The target is a YlbF family regulator from Clostridiaceae.

Target sequence: MIKVHEKAQELADAMKDNETVVAYREAVKKLEQDEQKKQMVKDFRDLQFAAYNDKMTKGDVSDETRKQMEDLVSVIALNTEVSAYLETEQNFTILFNDIMKVINEAIGVDIIG

Starting antibody Fv, with the heavy (HC) and light (LC) chains each numbered sequentially: VH: EVQLQESGPGLVKPGGSLSLSCAASGFLLEQYSLSWVRQTPERGLEWVAYIFSLIGLEYAPSTVKGRFTVSRDNAKNTLYLQMNSLTSEDTAVYYCAASRFSDGNAFLYWGQGTLVTVSS VL: DIQMTQSPASLSASVGDRVTITCRASENINDYLAWYQQKPGKSPKLLVYNADKLEEGVPSRFSGSGSGTDFSLTISSLQPEDFATYYCQHTFMPRFTFGSGTKLEIK

Modelled complex:
Amino acid sequence: MIKVHEKAQELADAMKDNETVVAYREAVKKLEQDEQKKQMVKDFRDLQFAAYNDKMTKGDVSDETRKQMEDLVSVIALNTEVSAYLETEQNFTILFNDIMKVINEAIGVDIIG
Amino acid sequence: EVQLQESGPGLVKPGGSLSLSCAASGFLLEQYSLSWVRQTPERGLEWVAYIFSLIGLEYAPSTVKGRFTVSRDNAKNTLYLQMNSLTSEDTAVYYCAASRFSDGNAFLYWGQGTLVTVSS
Amino acid sequence: DIQMTQSPASLSASVGDRVTITCRASENINDYLAWYQQKPGKSPKLLVYNADKLEEGVPSRFSGSGSGTDFSLTISSLQPEDFATYYCQHTFMPRFTFGSGTKLEIK
Repeated sequence: MIKVHEKAQELADAMKDNETVVAYREAVKKLEQDEQKKQMVKDFRDLQFAAYNDKMTKGDVSDETRKQMEDLVSVIALNTEVSAYLETEQNFTILFNDIMKVINEAIGVDIIG
Repeated sequence: EVQLQESGPGLVKPGGSLSLSCAASGFLLEQYSLSWVRQTPERGLEWVAYIFSLIGLEYAPSTVKGRFTVSRDNAKNTLYLQMNSLTSEDTAVYYCAASRFSDGNAFLYWGQGTLVTVSS
Repeated sequence: DIQMTQSPASLSASVGDRVTITCRASENINDYLAWYQQKPGKSPKLLVYNADKLEEGVPSRFSGSGSGTDFSLTISSLQPEDFATYYCQHTFMPRFTFGSGTKLEIK
């Protein structure tokens, strides 16, 4: 119990200084101060959900959702802080999933899938 | 060493199909938006497929829409292009390429190119 | 789709010359414009992104400028290895378009 907790703290300390985590944390800070940019991220996430729902219910993303995402992405591309937030969030998610994969393989259980 | 490498050259008859692959090493394809670009002396460079990394949503120009399908396999770090209903106008050198927002969506990494010939 | 008009189509110059290649977008693309160099039998190589940002490892004699619709690539003192074809591309995703290219030849 104590040993597992100590190793978890060591992992957290390594992640804190990791360049992917640092970039994501800095992008979050810049976004938190601008309600318009936060709304753009929310709109993007809403369209991500719509695309996922189309795939689950229709077998593919609808032309309407593709068009809406195309239009939103051209606006997002003009906003450096929103673009940086989305990119760094994705890179953080990839890192986190890789860490979870290492843990799952080591303990011999696939808890997430 | 960052590298993208397309499958070898292909020869196919009009109306036929061909699948290209592009293997990445030295970086994770999942972190990048991915493109297929073709080139001929007459038409120059033309993108023919794009996967937007943040959502995995694919786009294609009207010239190939419905005939070309782009996909990726993150576990194999490999990009694919399925080309159907090919005509002589599809004869070109095909490149895969990678881009991201921090590079202004410019195509930073390119494969070496693979020749696709559509000829009777 | 945004059209990219590149000029000139070909250019002859001597080593040491200053050359400028231009590219015009049919719509405002802000600074989402890239320049590539391609030598025969090779894939394109990124030189400039976001109109004026030089990619790492690219010699400082290359520079890009412009915004909105009018862009240029300048080589301040042409070297023998610079003889190649140059392409502009808008990077205003998702529907990318390339210019028709400028072939730079030794005089």

All structures and effects reported here come from computational prediction, not from measurement.

The first variant, HC Y59Q + LC R95M, was a poorer predicted binder than the starting design. HC Tyr59 in CDR-H2 had rested against target Glu70, while LC Arg95 in CDR-L3 formed a salt bridge with it. The variant could not be placed reliably on the target. Losing both the ring and the positive charge around one carboxylate may explain this, though their shares could not be separated.

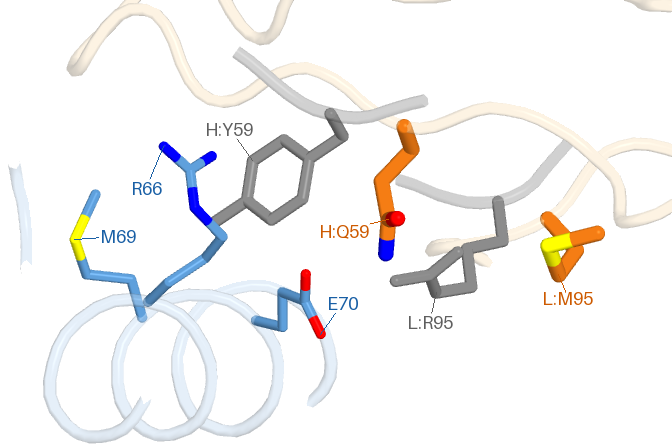
HC Y59Q + LC R95M beside target Arg66, Met69 and Glu70, with old side chains gray, new ones orange and target residues blue. Dashes in these pictures mark polar contacts in a single prediction; only those that persist from model to model count as bonds in the text.

With LC M93R, predicted binding was much weaker. The methionine had lain against target Val73, and the arginine variant had no dependable binding mode. A charged group may have been a poor replacement at this hydrophobic contact, at least with the rest of CDR-L3 unchanged.

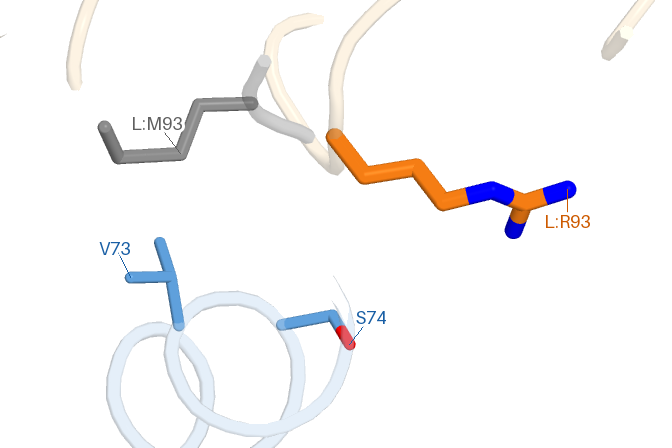
LC M93R near target Val73 and Ser74, with the variant overlaid on the earlier pose.

LC M93R + P94F was predicted to stabilize the complex and became the incumbent. LC Pro94 had touched only target Glu70, whereas the phenylalanine covered Met69, Glu70 and Val73. LC Arg93 lay along target Glu70, Asp71 and Ser74, forming a salt bridge with Asp71. HC Phe52 also gained target Met69, while LC Phe92 lost target Leu78. Since M93R alone had been harmful, P94F made the difference in this background, plausibly by taking over the Val73 contact and letting the arginine reach an acidic partner.

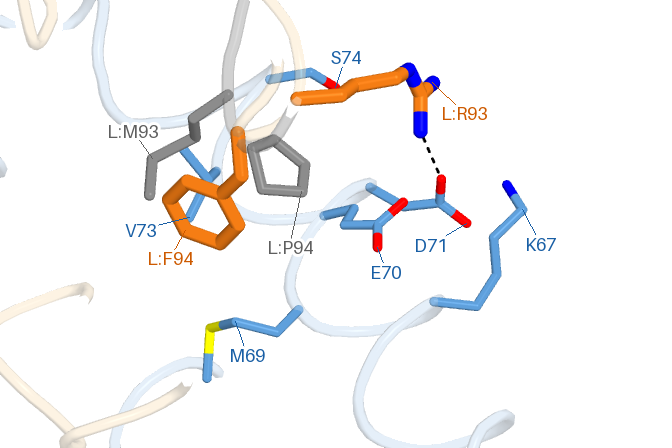
LC M93R + P94F with target Lys67, Met69, Glu70, Asp71, Val73 and Ser74, the old binder superimposed on the new pose.

HC Y59F left predicted binding essentially unchanged and was not kept. The ring still lay against target Glu70, and HC Ile55 picked up a backbone hydrogen bond to target Lys55. The tyrosine hydroxyl apparently contributed little.

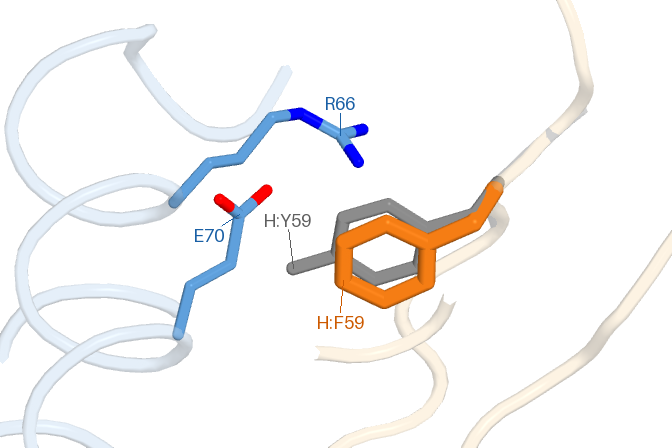
HC Y59F next to target Arg66 and Glu70.

Next, HC L54W + L57Y in CDR-H2 gave weaker predicted binding. HC Leu54 had fitted against target Phe44, Leu86 and Gln90, with a backbone hydrogen bond to Gln48, and HC Leu57 had contacted target Val61, Arg66 and Met69. The antibody now adopted a different pose. The tryptophan reached target Phe44, Val73, Ile76, Ser83, Leu86 and Glu87 and hydrogen bonded to the Ser83 backbone, but the tyrosine found no lasting partner. The larger rings may not have fitted the original arrangement, and the tryptophan's broad contacts did not compensate.

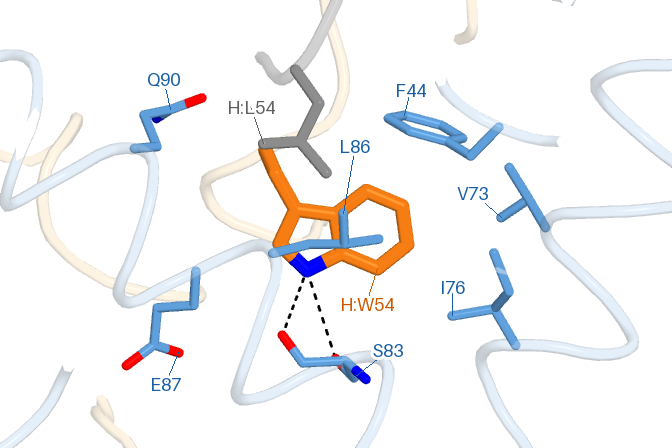
HC L54W among target Phe44, Val73, Ile76, Ser83, Leu86, Glu87 and Gln90.

HC Y59F + LC F94I was predicted to destabilize the complex. LC Ile94 retained target Glu70 and Val73 but lost Met69, and LC Arg93 lost target Ser74. HC Phe59 spread onto target Arg66 and Met69, and LC Asn30 and Phe92 gained target Leu78, yet this was not enough. Because Y59F alone had been neutral, F94I was the likely cause, suggesting that the broad ring covered this helix better than a shorter, branched side chain.

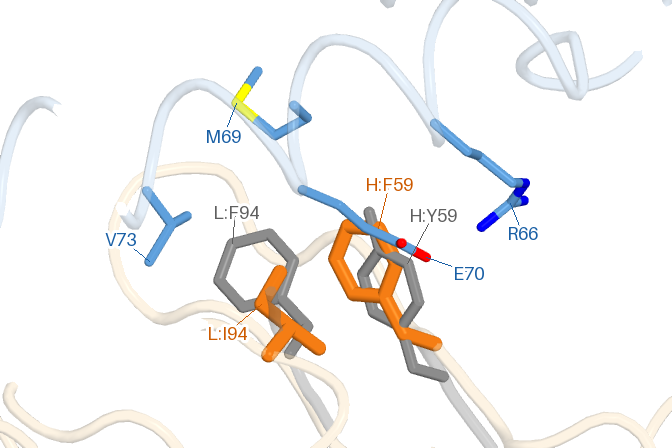
HC Y59F + LC F94I against target Arg66, Met69, Glu70 and Val73.

The single change HC E58Q produced a far poorer predicted binder, with no trustworthy pose. In the incumbent, this CDR-H2 glutamate made a backbone hydrogen bond to target Arg66, which glutamine could in principle also make. The starting design had shown a salt bridge between them as well, so the lost negative charge was a plausible explanation.

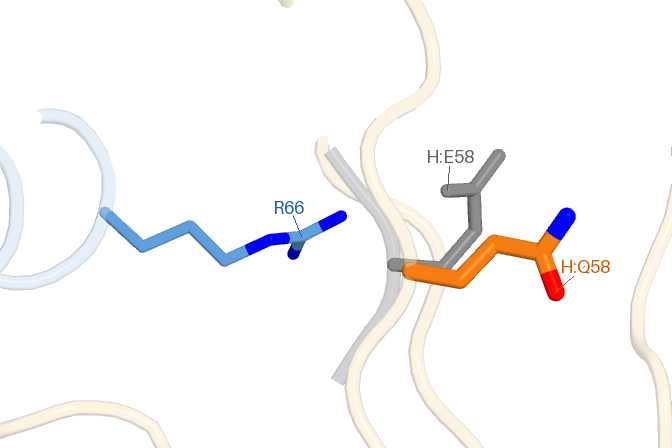
HC E58Q near target Arg66, with the variant laid over the earlier pose.

Predicted binding was also much weaker for HC L54I + LC F92S. HC Leu54 had occupied the patch around target Phe44, Leu86 and Gln90, and LC Phe92 had leaned on target Ser74. The model settled on no convincing complex. Isoleucine branches closer to the backbone than leucine, and serine removes an entire ring, so either could have spoiled the fit.

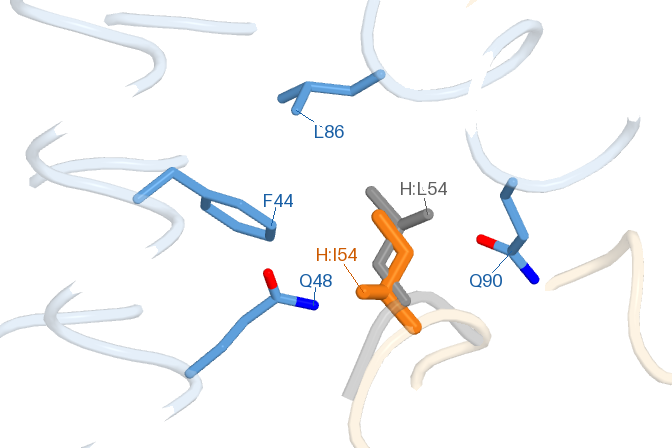
HC L54I with target Phe44, Gln48, Leu86 and Gln90.

HC I55L + R100N was predicted to destabilize the complex severely. HC Ile55 had nestled against target Phe44, Gln48 and Met69, while HC Arg100 in CDR-H3 lay against target Glu87. The variant's placement was too uncertain to assign new contacts. It altered a hydrophobic shape and removed a positive charge beside an acid, and neither effect was isolated.

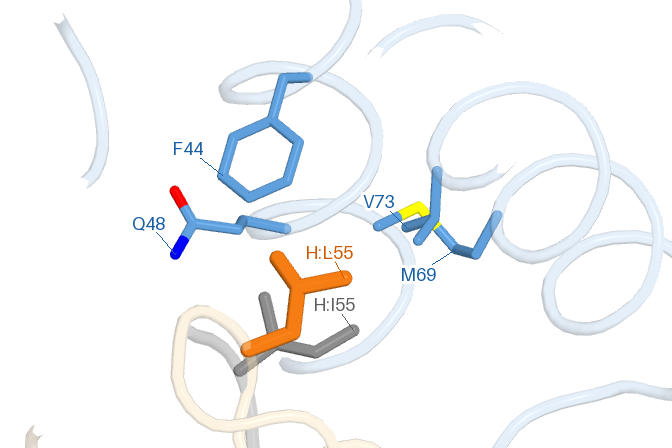
HC I55L beside target Phe44, Gln48, Met69 and Val73.

HC S53T + F101L made predicted binding stronger, and both changes were carried forward. HC Ser53 had made a backbone hydrogen bond to target Gln90, which the threonine only grazed. In CDR-H3, HC Phe101 had contacted target Val73, Ile76, Ala77 and Ser83. The leucine kept only Ala77 among these, along with the backbone hydrogen bond to target Glu87. The contacts did not explain the gain. A smaller side chain may have seated the loop more easily, but neither change was tested alone.

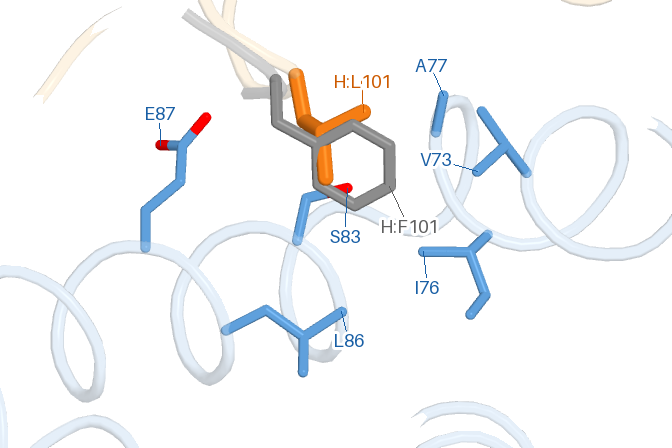
HC F101L amid target Val73, Ile76, Ala77, Ser83, Leu86 and Glu87.

With HC R100H, the antibody became a much poorer predicted binder. The arginine had lain against target Glu87, and the histidine variant had no well-defined pose. Histidine is shorter and mostly uncharged at neutral pH. Together with the earlier variant containing R100N, this suggested that length or positive charge mattered here, even without a modelled salt bridge.

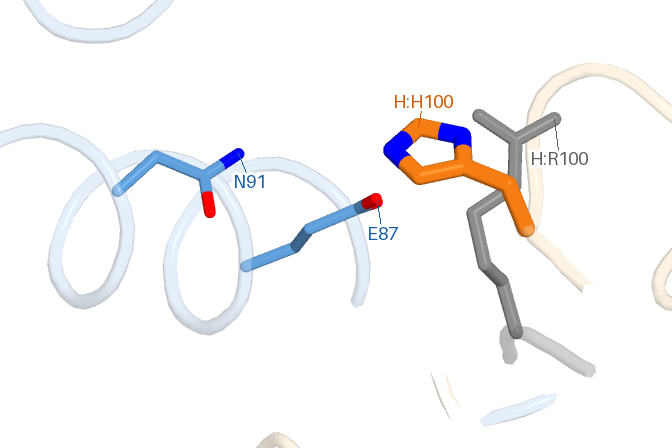
HC R100H near target Glu87 and Asn91.

HC L57I made no appreciable difference to predicted binding, so the incumbent stayed. Isoleucine kept the contacts with target Arg66 and with Val61, in a target loop, but lost Met69. That loss may have been tolerable because HC Phe52, HC Ile55 and LC Phe94 also served this methionine.

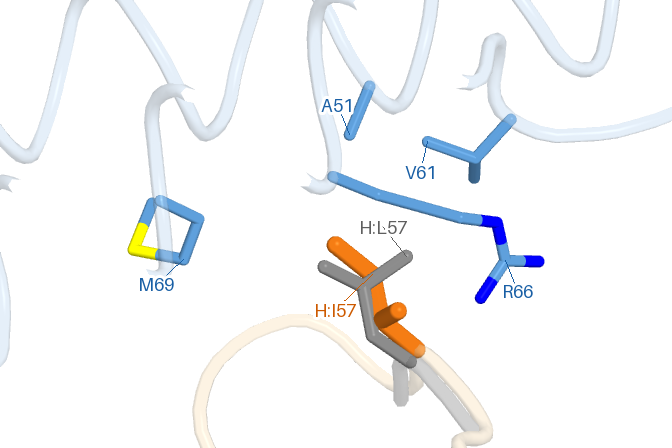
HC L57I with target Ala51, Val61, Arg66 and Met69.

HC L101F + LC R93M, which restored two starting residues, made predicted binding far weaker. It exchanged the leucine against target Ala77 for a bulkier ring and removed the salt bridge to target Asp71, and no reliable pose remained. LC Arg93 had apparently been acceptable despite the nearby positive charge of target Lys67. The result was consistent with both residues being useful in the incumbent, without showing which mattered more.

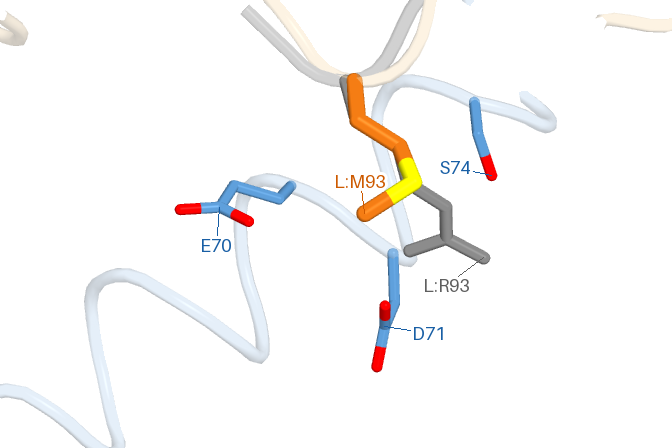
LC R93M near target Glu70, Asp71 and Ser74, with the variant superimposed on the earlier pose.

A large destabilization was predicted for HC F52V + LC N30Y. HC Phe52 in CDR-H2 had spanned target Phe44, Met69 and Val73, while LC Asn30 in CDR-L1 only brushed target Ser74 and Leu78. Neither replacement held a consistent contact, and LC Phe94 lost target Met69 too. New hydrogen bonds from HC Gln31 to target Asn91 and from HC Thr53 to target Gln90 did not compensate. Valine was probably too small to bridge the hydrophobic patch, although the tyrosine could also have contributed.

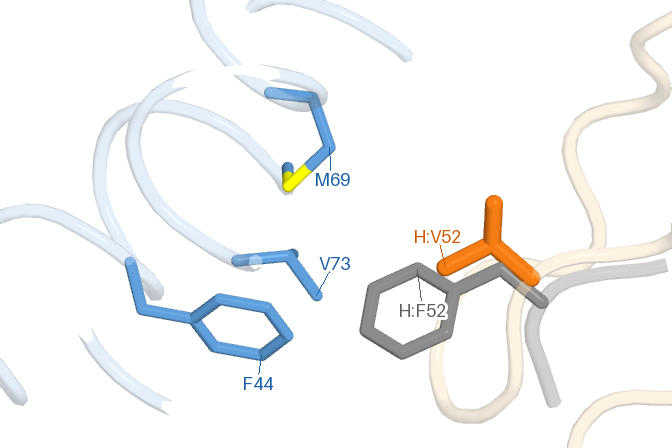
HC F52V facing target Phe44, Met69 and Val73.

HC F52E + LC N30Y was a poorer predicted binder than the incumbent, though by a smaller margin. The glutamate likewise failed to engage the target, while LC Tyr30 this time reached target Leu78. Hydrogen bonds to target Gln48, Arg66 and Leu78 disappeared. Both variants pointed to the missing ring as a likely cost, but the contacts did not clearly explain why glutamate fared better than valine.

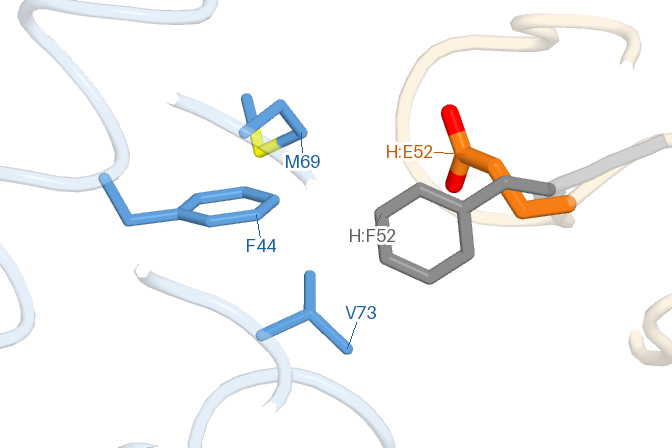
HC F52E facing target Phe44, Met69 and Val73.

HC T53D weakened predicted binding. Like threonine, aspartate made only glancing contact with target Gln90. HC Leu54 gained target Leu86, while HC Leu57 lost target Met69. These small shifts explained little, though a charge beside the hydrophobic residues of CDR-H2 may have been unfavorable.

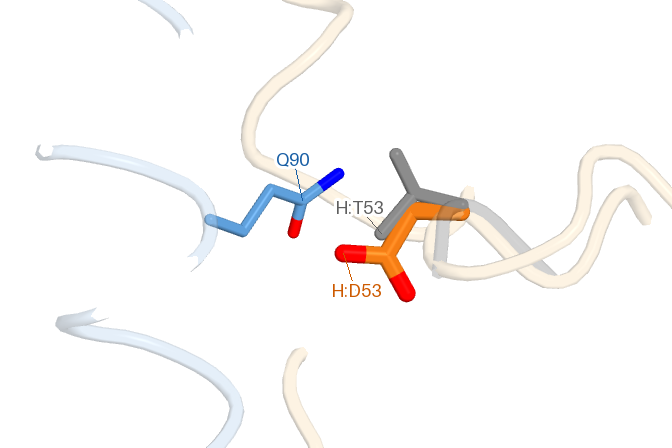
HC T53D next to target Gln90.

For HC L101Y, predicted binding was much weaker. Tyrosine kept the backbone hydrogen bond to target Glu87, traded the Ala77 contact for Ser83 and added a hydrogen bond to Thr80. Elsewhere, HC Phe52 lost target Met69, HC Tyr59 lost its hydrogen bond to the target Arg66 backbone, and LC Asp31 lost target Leu78, despite some gains by other residues. As the phenylalanine variants had hinted, a ring here may have disturbed the seating of the wider interface.

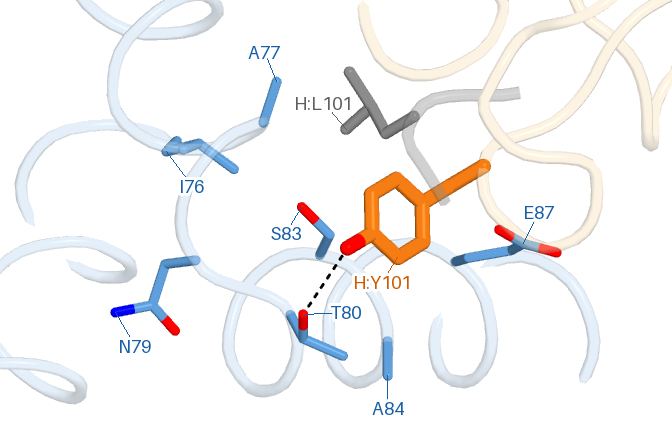
HC L101Y with target Ile76, Ala77, Asn79, Thr80, Ser83, Ala84 and Glu87.

LC Y32L in CDR-L1 gave a better predicted binder and became the incumbent. The tyrosine had contacted target Ser74, Ala77 and Leu78 and hydrogen bonded to the backbone of Val73, Ser74 and Leu78. Leucine simply rested on Ser74 and Leu78. However, LC Asn50 in CDR-L2 gained a hydrogen bond to the target Ala77 backbone, and HC Leu101 gained target Ser83 and Leu86, while LC Asp31 and Arg93 each lost some packing. The smaller side chain may have let neighboring loops settle more favorably.

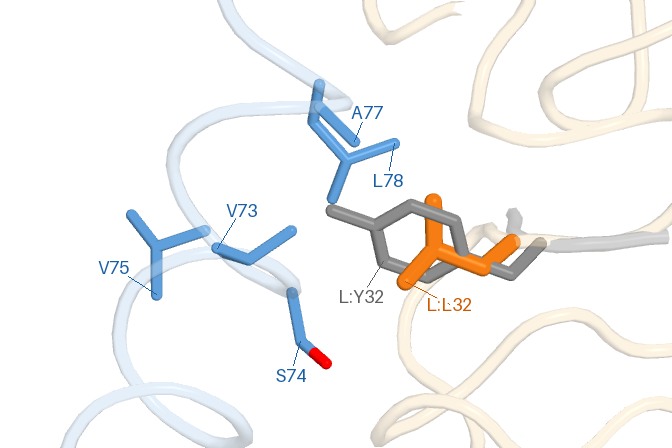
LC Y32L beside target Val73, Ser74, Val75, Ala77 and Leu78.

That variant, carrying HC S53T + F101L and LC Y32L + M93R + P94F, was the best overall, with a confidently modelled interface and far stronger predicted binding than the starting design.

Final sequence: VH: EVQLQESGPGLVKPGGSLSLSCAASGFLLEQYSLSWVRQTPERGLEWVAYIFTLIGLEYAPSTVKGRFTVSRDNAKNTLYLQMNSLTSEDTAVYYCAASRLSDGNAFLYWGQGTLVTVSS VL: DIQMTQSPASLSASVGDRVTITCRASENINDLLAWYQQKPGKSPKLLVYNADKLEEGVPSRFSGSGSGTDFSLTISSLQPEDFATYYCQHTFRFRFTFGSGTKLEIK

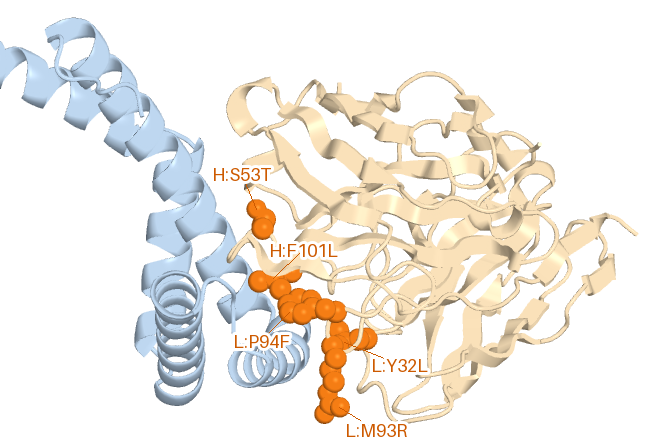
The final complex, with the target pale blue, the binder pale orange and side chains that differ from the start shown as orange spheres.

For this largely helical site, the predictions favored hydrophobic coverage of target Phe44, Met69 and Val73, supplied by phenylalanines at HC 52 and LC 94 alongside HC Leu54 and Ile55. Around that patch they favored complementary charges: HC Glu58 near target Arg66, HC Arg100 near target Glu87, LC Arg95 at target Glu70, and LC Arg93 at target Asp71, the last only when accompanied by LC Phe94. Leucine was preferred to tyrosine at HC 101 and LC 32, facing target Ser83 to Glu87 and Ser74 to Leu78 respectively. HC 57 accepted leucine or isoleucine, and HC 59 tyrosine or phenylalanine.

The predictions argued against removing the central rings, neutralizing those charges, placing an acid at HC 53, or enlarging HC 54 and 57 together, although several of these lessons rested on paired changes. Extra contacts or hydrogen bonds from one bulky side chain were not favored when they came at the expense of the surrounding fit.